Scientist: The target is a TubC N-terminal docking domain-containing protein from a Chloroflexota bacterium, possibly just one domain of it, and the binder is a nanobody.

Target sequence: MSILDELRRRGITVTATEGGRLRLPATTPPATVASIRESRDALLDALQDEAEDAIVSWPRAYQRWLVRTIGFALSEGFSKRESFWMSYRDIQAALEADRARVIAEAAEDGTLRAALDSGFVTLEQVAAGGAA

Starting nanobody: EVQLVESGGGTVQPGGSLRLSCEVSGTIFRIDSMGWDRQAPGKQRELVATINSGGTTKYADSVKGRFAISRDKDKNTVYLEMNNLKPEDTAVYYCDVEMELDGGPILLSSWGQGTQVTVSS

Predicted structure:
């Protein structure tokens, strides 16, 4: 249905940069680049909607931190898209790093069950963290 | 079309140093930024370092103080000096480039085939 879903079905990865620009592979066919150019704002909106859906699952402290950081960037004169994407990437990276640290410490100490019971990390993240 | 040629990988002992380089050719687009990612076996690909056209650099926390990125704008070449290497740095290192389409609203990205860095005692 969405142009983003169609592009992914074709194996064309489109992402948003920290500056709120679209990033696509240099191998993207010219006709597809033209279509993406015509739909740039819709693609950026769809990417942000996906990120916002993912944020719902973040711990509340990280959601609050994100809101404050977006507000600060807006007050500094950054656009709405710039403020969202730069803040999202920073907080997402911090959350991933904090989870990786918790998993590594728990694995070393033999306390992975306790870490899972805390709700800060999931079994899927423990498996992915070992792969990271 | 766009070609990225990576070199400088290899095997070193802990505490050793390597210098990676990557030359970008075959593009008429303005290069916005260049950088290095890495992927260890069984792990997710992670950003190591980037440098933009203004010379601003960013580093992953795990490499700050040990790695230095630089670029030669005349040759469209980016370098990664890696010092005090640790076994945890073992990975395939990929050069990446972001180029501006139509003066910047859309970025085109490309990356190389990678060069292996192995740090073993």
């Amino acid at each position: 249905m969405s142009i983003l879903d169609e592009l992914r079905r074709r194996g064309i990865t489109v992402t948003a940069t920290e500056g709120g620009r679209l990033r696509l592979p240099a191998t993207t066919p010219p006709a597809t680049v033209a279509s993406i150019r015509e739909s740039r704002d819709a693609l950026l909106d769809a990417l942000q909607d996906e990120a916002e859906d993912a944020i719902v699952s973040w711990p509340r402290a990280y959601q609050r931190w994100l809101v404050r950081t977006i507000g600060f960037a807006l007050s500094e004169g950054f656009s709405k898209r710039e403020s969202f994407w730069m803040s999202y990437r920073d907080i997402q990276a911090a959350l991933e790093a904090d989870r990786a640290r918790v998993i590594a410490e728990a694995a070393e100490d033999g306390t992975l069950r306790a870490a899972l019971d805390s709700g800060f990390v999931t079994l899927e993240q423990v498996a992915a963290g070992g792969a990271a | 079309e766009v070609q990225l040629v990576e070199s400088g990988g290899g095997t070193v002992q802990p505490g050793g140093s390597l210098r990676l380089s990557c030359e970008v050719s075959g593009t008429i687009f303005r290069i916005d930024s260049m950088g290095w990612d890495r992927q260890a076996p069984g792990k997710q690909r992670e950003l190591v370092a980037t440098i933009n056209s203004g010379g601003t650099t960013k580093y992953a926390d795990s490499v700050k103080g040990r790695f230095a990125i630089s670029r030669d704008k005349d040759k469209n070449t980016v370098y990664l000096e890696m010092n005090n290497l640790k076994p945890e740095d073992t990975a395939v290192y990929y050069c990446d480039v972001e180029m501006e389409l139509d003066g910047g609203p859309i970025l085109l990205s490309s990356w190389g085939q990678g060069t292996q860095v192995t740090v073993s005692s």

Where do they meet?

Colleague: At a site built around target strand residues Arg21 to Pro25, with Glu18 and Ala26 in loops and Arg37 and Arg40 on helical surface. The nanobody's CDR3 runs along the strand, pairing backbone to backbone. Numbering is sequential along each chain, with no antibody scheme. All structures and binding outcomes here are computer predictions, not measurements.

Scientist: Call the best design so far the parent. How does the candidate D102G+L108F compare with it?

Colleague: Predicted affinity decreases. In the parent's CDR3, Asp102 forms a salt bridge with target Arg37, and Leu108 rests against target Leu24 and Ala26. The candidate cannot be placed reliably, so the lost charge and the bulkier ring are both possible causes.

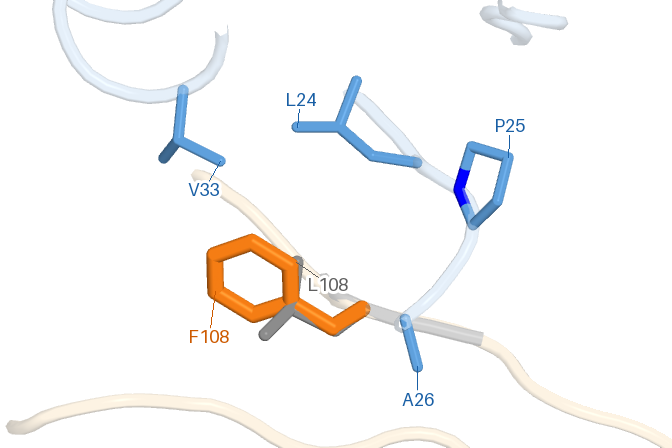
L108F beside target Leu24, Pro25, Ala26 and Val33, with the old side chain gray, the new one orange and target residues blue. Only one of the repeated predictions is pictured each time, with dashes for its possible hydrogen bonds; the text counts only contacts that most of the models share.

Scientist: What about D102Q+G104N+S109I?

Colleague: A large predicted loss, with no dependable binding geometry. Gln102 lacks the charge that paired with target Arg37. Binder Gly104 had a backbone hydrogen bond to target Arg21, and Ser109 bonded to the backbone of target Leu24 and Ala26. Larger side chains might disturb that fit, but no single swap can be blamed.

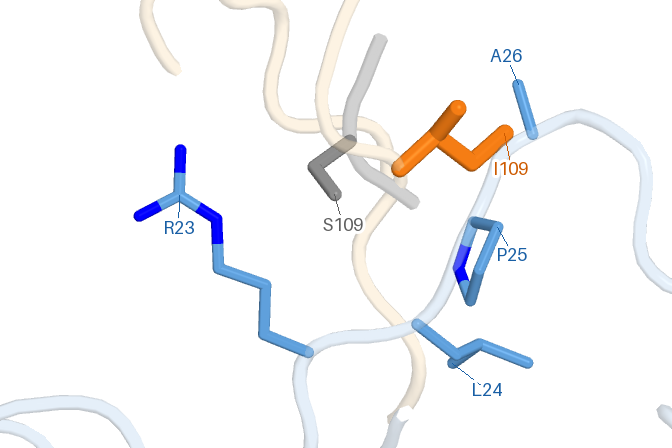
S109I beside target Arg23, Leu24, Pro25 and Ala26.

Scientist: And E98D, also in CDR3?

Colleague: The modelled interaction gets stronger, and this becomes the parent. Like glutamate before it, binder Asp98 lies against target Arg23 and forms a salt bridge with it. The contacts don't explain the gain, though the shorter acid may hold its charge in place with less flexibility.

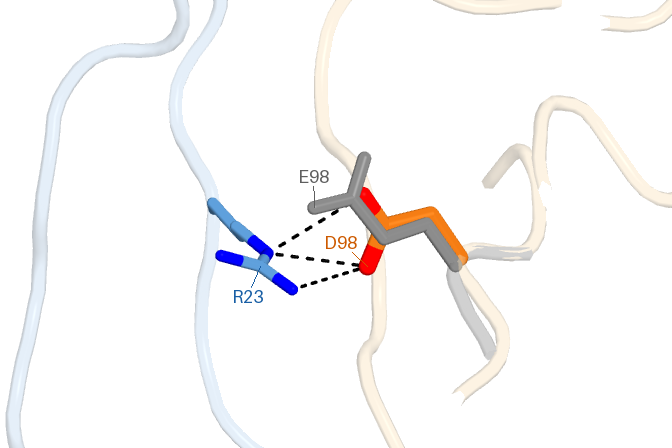
E98D beside target Arg23.

Scientist: What does L107A do?

Colleague: It is predicted to be very damaging. Binder Leu107 nestles against target Arg21 and Arg23 while its backbone pairs with target Leu22 and Leu24. Alanine could make those backbone bonds, yet no convincing complex emerges. That suggests the side chain matters, probably by covering the arginines' hydrocarbon stems.

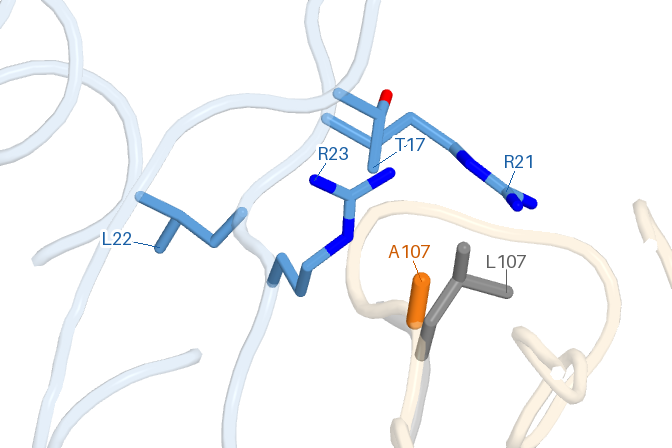
L107A beside target Thr17, Arg21, Leu22 and Arg23.

Scientist: How does D98G fare?

Colleague: Predicted affinity decreases sharply. Glycine removes the binder side chain that both touched target Arg23 and offset its charge, and it may loosen the loop too. The candidate's placement is uncertain.

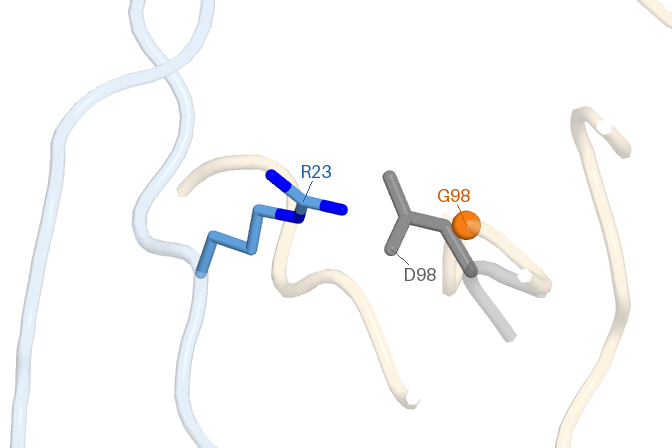
D98G near target Arg23, with the variant overlaid on the earlier design's pose.

Scientist: What happens with N52T+P105R+S109R?

Colleague: A predicted gain, and all three swaps are carried forward. Binder position 52, in CDR2, has no lasting target contact before or after. Arg105 leans on target Arg40 as proline did and adds a backbone hydrogen bond to it. Arg109 still touches target Arg23 and pairs with the backbone of target Leu24 and Ala26, though serine's extra bond to Leu24 goes. Binder Asp98 keeps its salt bridge but loses its packing.

Both new arginines sit near target arginines, so packing and backbone bonding may outweigh the repulsion. Which swap helps is unresolved.

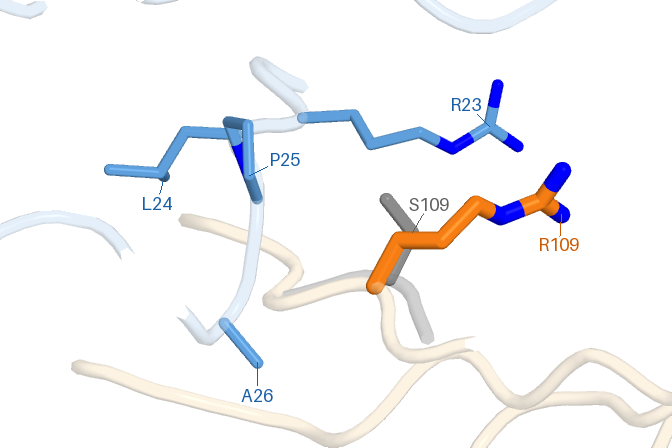
S109R beside target Arg23, Leu24, Pro25 and Ala26.

Scientist: And D98H+I106V+L108P?

Colleague: The calculation strongly disfavors it and finds no trustworthy arrangement. Histidine gives up the negative charge facing target Arg23. Valine shortens binder Ile106, which touched target Leu24, Arg37 and Arg40. Proline replaces Leu108 in the middle of the paired stretch, where it could distort the backbone. Any of these might contribute.

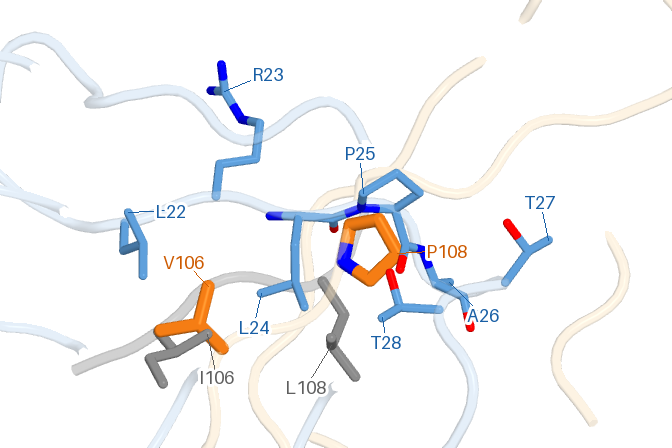
I106V+L108P near target Leu22 through Thr28, with the variant overlaid on the earlier design's pose.

Scientist: What about D102Y alone?

Colleague: The modelled interaction gets much weaker. Binder Tyr102 still lies against target Arg37 but cannot make aspartate's salt bridge, and binder Ile106 loses contact with target Arg40. An aromatic ring seems a poor substitute for charge here.

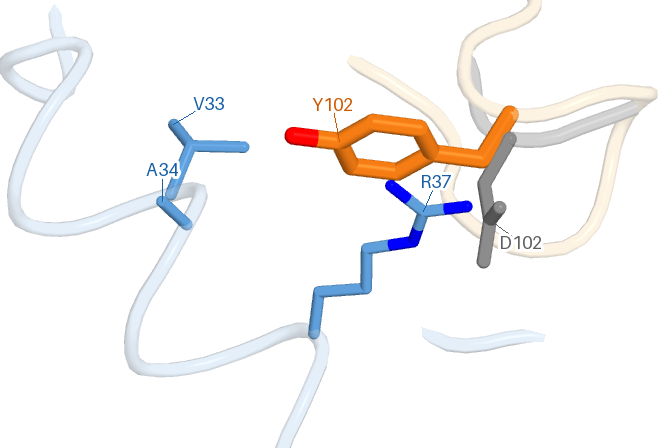
D102Y beside target Val33, Ala34 and Arg37.

Scientist: And D102P?

Colleague: A predicted loss, though smaller than with tyrosine. Binder Pro102 trades the salt bridge and packing with target Arg37 for a backbone hydrogen bond to it, while binder Glu100 gains a salt bridge with target Arg21. Those new bonds may partly compensate.

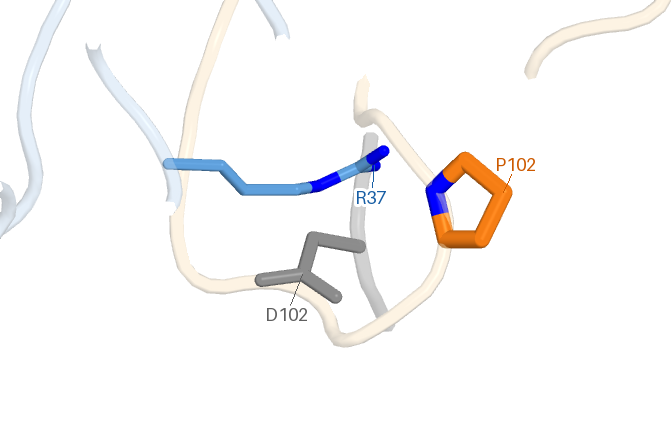
D102P beside target Arg37.

Scientist: How does D98K come out?

Colleague: It is predicted to be highly damaging. The binder's acid facing target Arg23 becomes a positive charge, and no clear binding mode remains. Repulsion is plausible, but glycine also fared badly, so losing the acid may be enough.

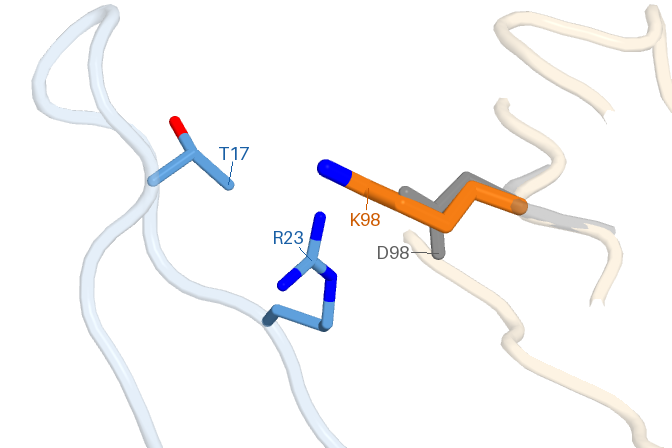
D98K near target Thr17 and Arg23, with the variant overlaid on the earlier design's pose.

Scientist: What of D98N+L107F?

Colleague: Predicted affinity decreases steeply. Asparagine keeps roughly aspartate's shape without its charge for target Arg23, while phenylalanine puts a rigid ring where leucine fitted against target Arg21 and Arg23. The complex is too uncertain to show new contacts, and the two effects can't be separated.

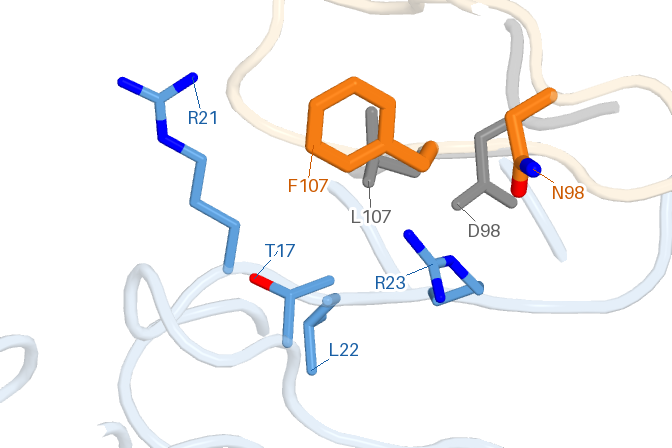
D98N+L107F beside target Thr17, Arg21, Leu22 and Arg23.

Scientist: And D98Q+L101A?

Colleague: A large predicted loss. Binder Gln98 reaches target Arg23 with a hydrogen bond in place of the salt bridge. Binder Leu101 rested on target Arg37, whereas alanine makes no consistent contact. Binder Lys58 also loses its salt bridge with target Glu18, and Ile106 its contact with target Arg40, so the changes spread beyond the swaps.

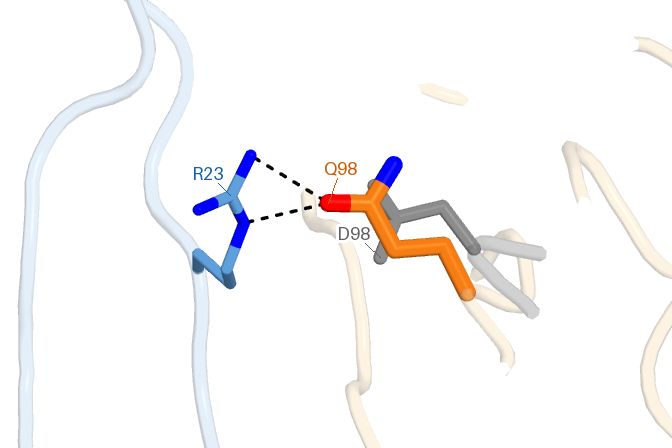
D98Q beside target Arg23.

Scientist: How about K58E+D98Q?

Colleague: The calculation heavily disfavors this pair. Gln98 again only hydrogen-bonds to target Arg23. In CDR2, Glu58 now has the same charge as lysine's former partner, target Glu18, and holds no stable contact. Both swaps remove charge pairing, but their shares of the loss are unknown.

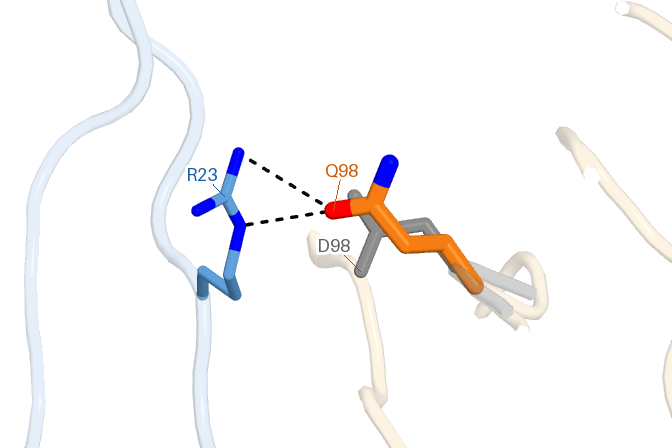
D98Q, from K58E+D98Q, beside target Arg23.

Scientist: What does L101V do?

Colleague: It is predicted to be tolerated, with essentially no change, so the parent stays. The shorter binder side chain leaves target Arg37 and just grazes target Val33, and binder Ile106 no longer touches target Arg40. Neither lost contact appears essential.

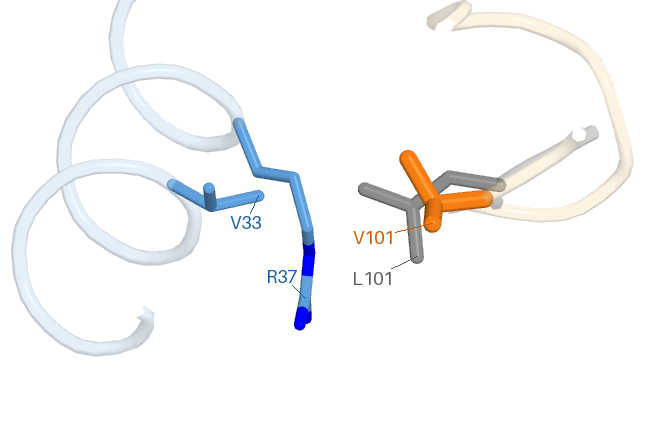
L101V beside target Val33 and Arg37.

Scientist: And D32S+R105K+S110T?

Colleague: The modelled interaction gets far weaker, and the nanobody has no well-defined position. In CDR1, serine removes Asp32's salt bridge with target Arg21. Lysine keeps the charge of Arg105, which lay against target Arg40, and threonine adds a methyl where Ser110 only brushed target Ala26. The lost acid is a reasonable suspect, but it isn't isolated.

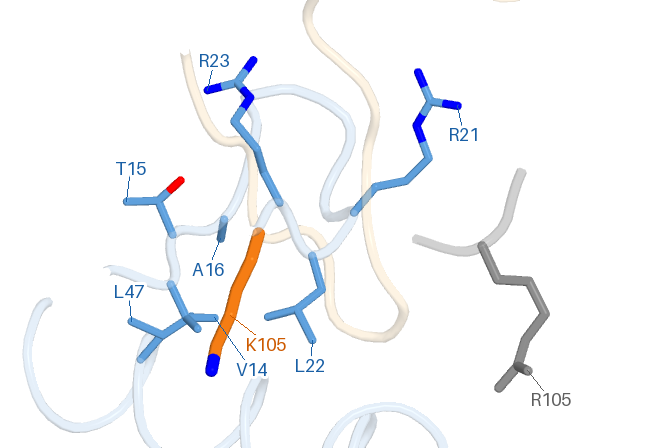
R105K with target residues including Arg21, Leu22 and Arg23, the variant overlaid on the earlier design's pose.

Scientist: What happens with R105D+L107I+R109S?

Colleague: Predicted affinity is about level, and the parent is kept. Binder Asp105 leaves target Arg40 and takes over the salt bridge with target Arg37. Binder Asp102 now makes only a backbone hydrogen bond to that arginine, and Ile106 stops touching it. Ile107 preserves leucine's contacts and adds target Thr17, while Ser109 regains its extra bond to target Leu24.

Salt bridges also appear from binder Lys58 to target Asp90 and from binder Glu100 to target Arg21. With the backbone pairing intact, gains and losses seem to cancel.

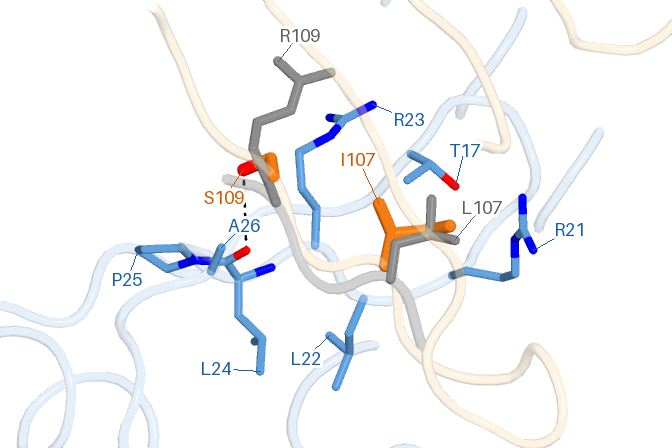
L107I+R109S beside target Thr17 and Arg21 through Ala26.

Scientist: How does I28T+G54V fare?

Colleague: It is predicted to be advantageous and becomes the parent. Neither binder position, 28 in CDR1 or 54 in CDR2, has a persistent target contact before or after, so contacts don't explain the result. An effect on loop shape is possible, from either swap or both.

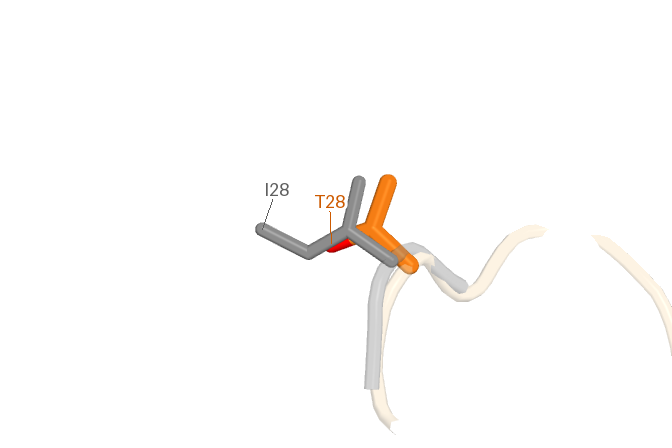
I28T, with no target residue close enough to draw.

Scientist: And R105F+S110N?

Colleague: A large predicted loss. Binder Phe105 still sits against target Arg40 but lacks the backbone hydrogen bond, while Asn110 skims target Ala26 as serine did. The missing bond may matter, although the Asp105 candidate held level without it, and either swap could be responsible.

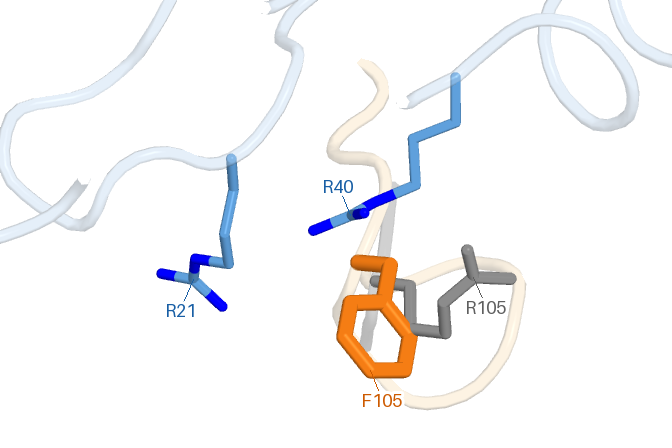
R105F beside target Arg21 and Arg40.

Scientist: Which design comes out best overall?

Colleague: The one carrying I28T+N52T+G54V+E98D+P105R+S109R. It shows a large predicted gain over the start, and its interface is modelled with confidence.

Its sequence: EVQLVESGGGTVQPGGSLRLSCEVSGTTFRIDSMGWDRQAPGKQRELVATITSVGTTKYADSVKGRFAISRDKDKNTVYLEMNNLKPEDTAVYYCDVDMELDGGRILLRSWGQGTQVTVSS

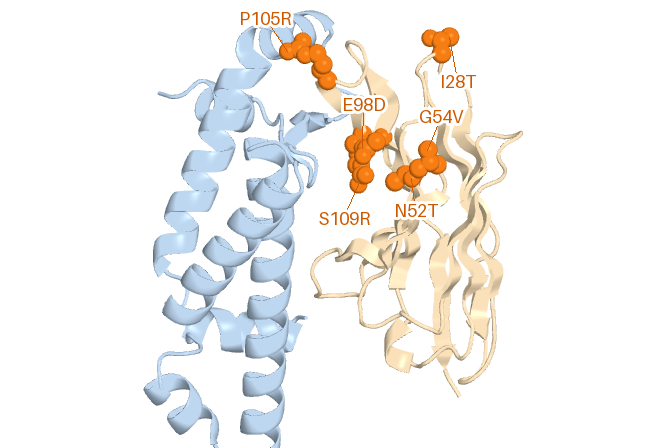
The whole final complex, with the target pale blue, the binder pale orange and side chains that differ from the start as orange spheres.

Scientist: So what does this target want from a binder?

Colleague: The predictions favor a CDR3 that pairs with the backbone of target Leu22, Leu24 and Ala26 through binder positions 107 and 109, with aliphatic side chains at 106 to 108. Position 107 appears to need bulk: leucine suits it, and isoleucine is tolerated in combination.

They also favor acids facing the target's arginines: binder Asp98 for Arg23, in preference to glutamate, and Asp102 for Arg37. Binder Asp32 with target Arg21, and binder Lys58 with target Glu18, look worth keeping, though that evidence comes from combined swaps. Binder positions 105 and 109 accept arginine despite nearby positive charge, or aspartate and serine alongside Ile107, and position 101 accepts leucine or valine.

The calculations argue most directly against removing the acid at 98 or 102 and against shrinking 107 to alanine. Less certainly, they disfavor phenylalanine at 105, proline or phenylalanine at 108, and isoleucine at 109, each seen only alongside other swaps.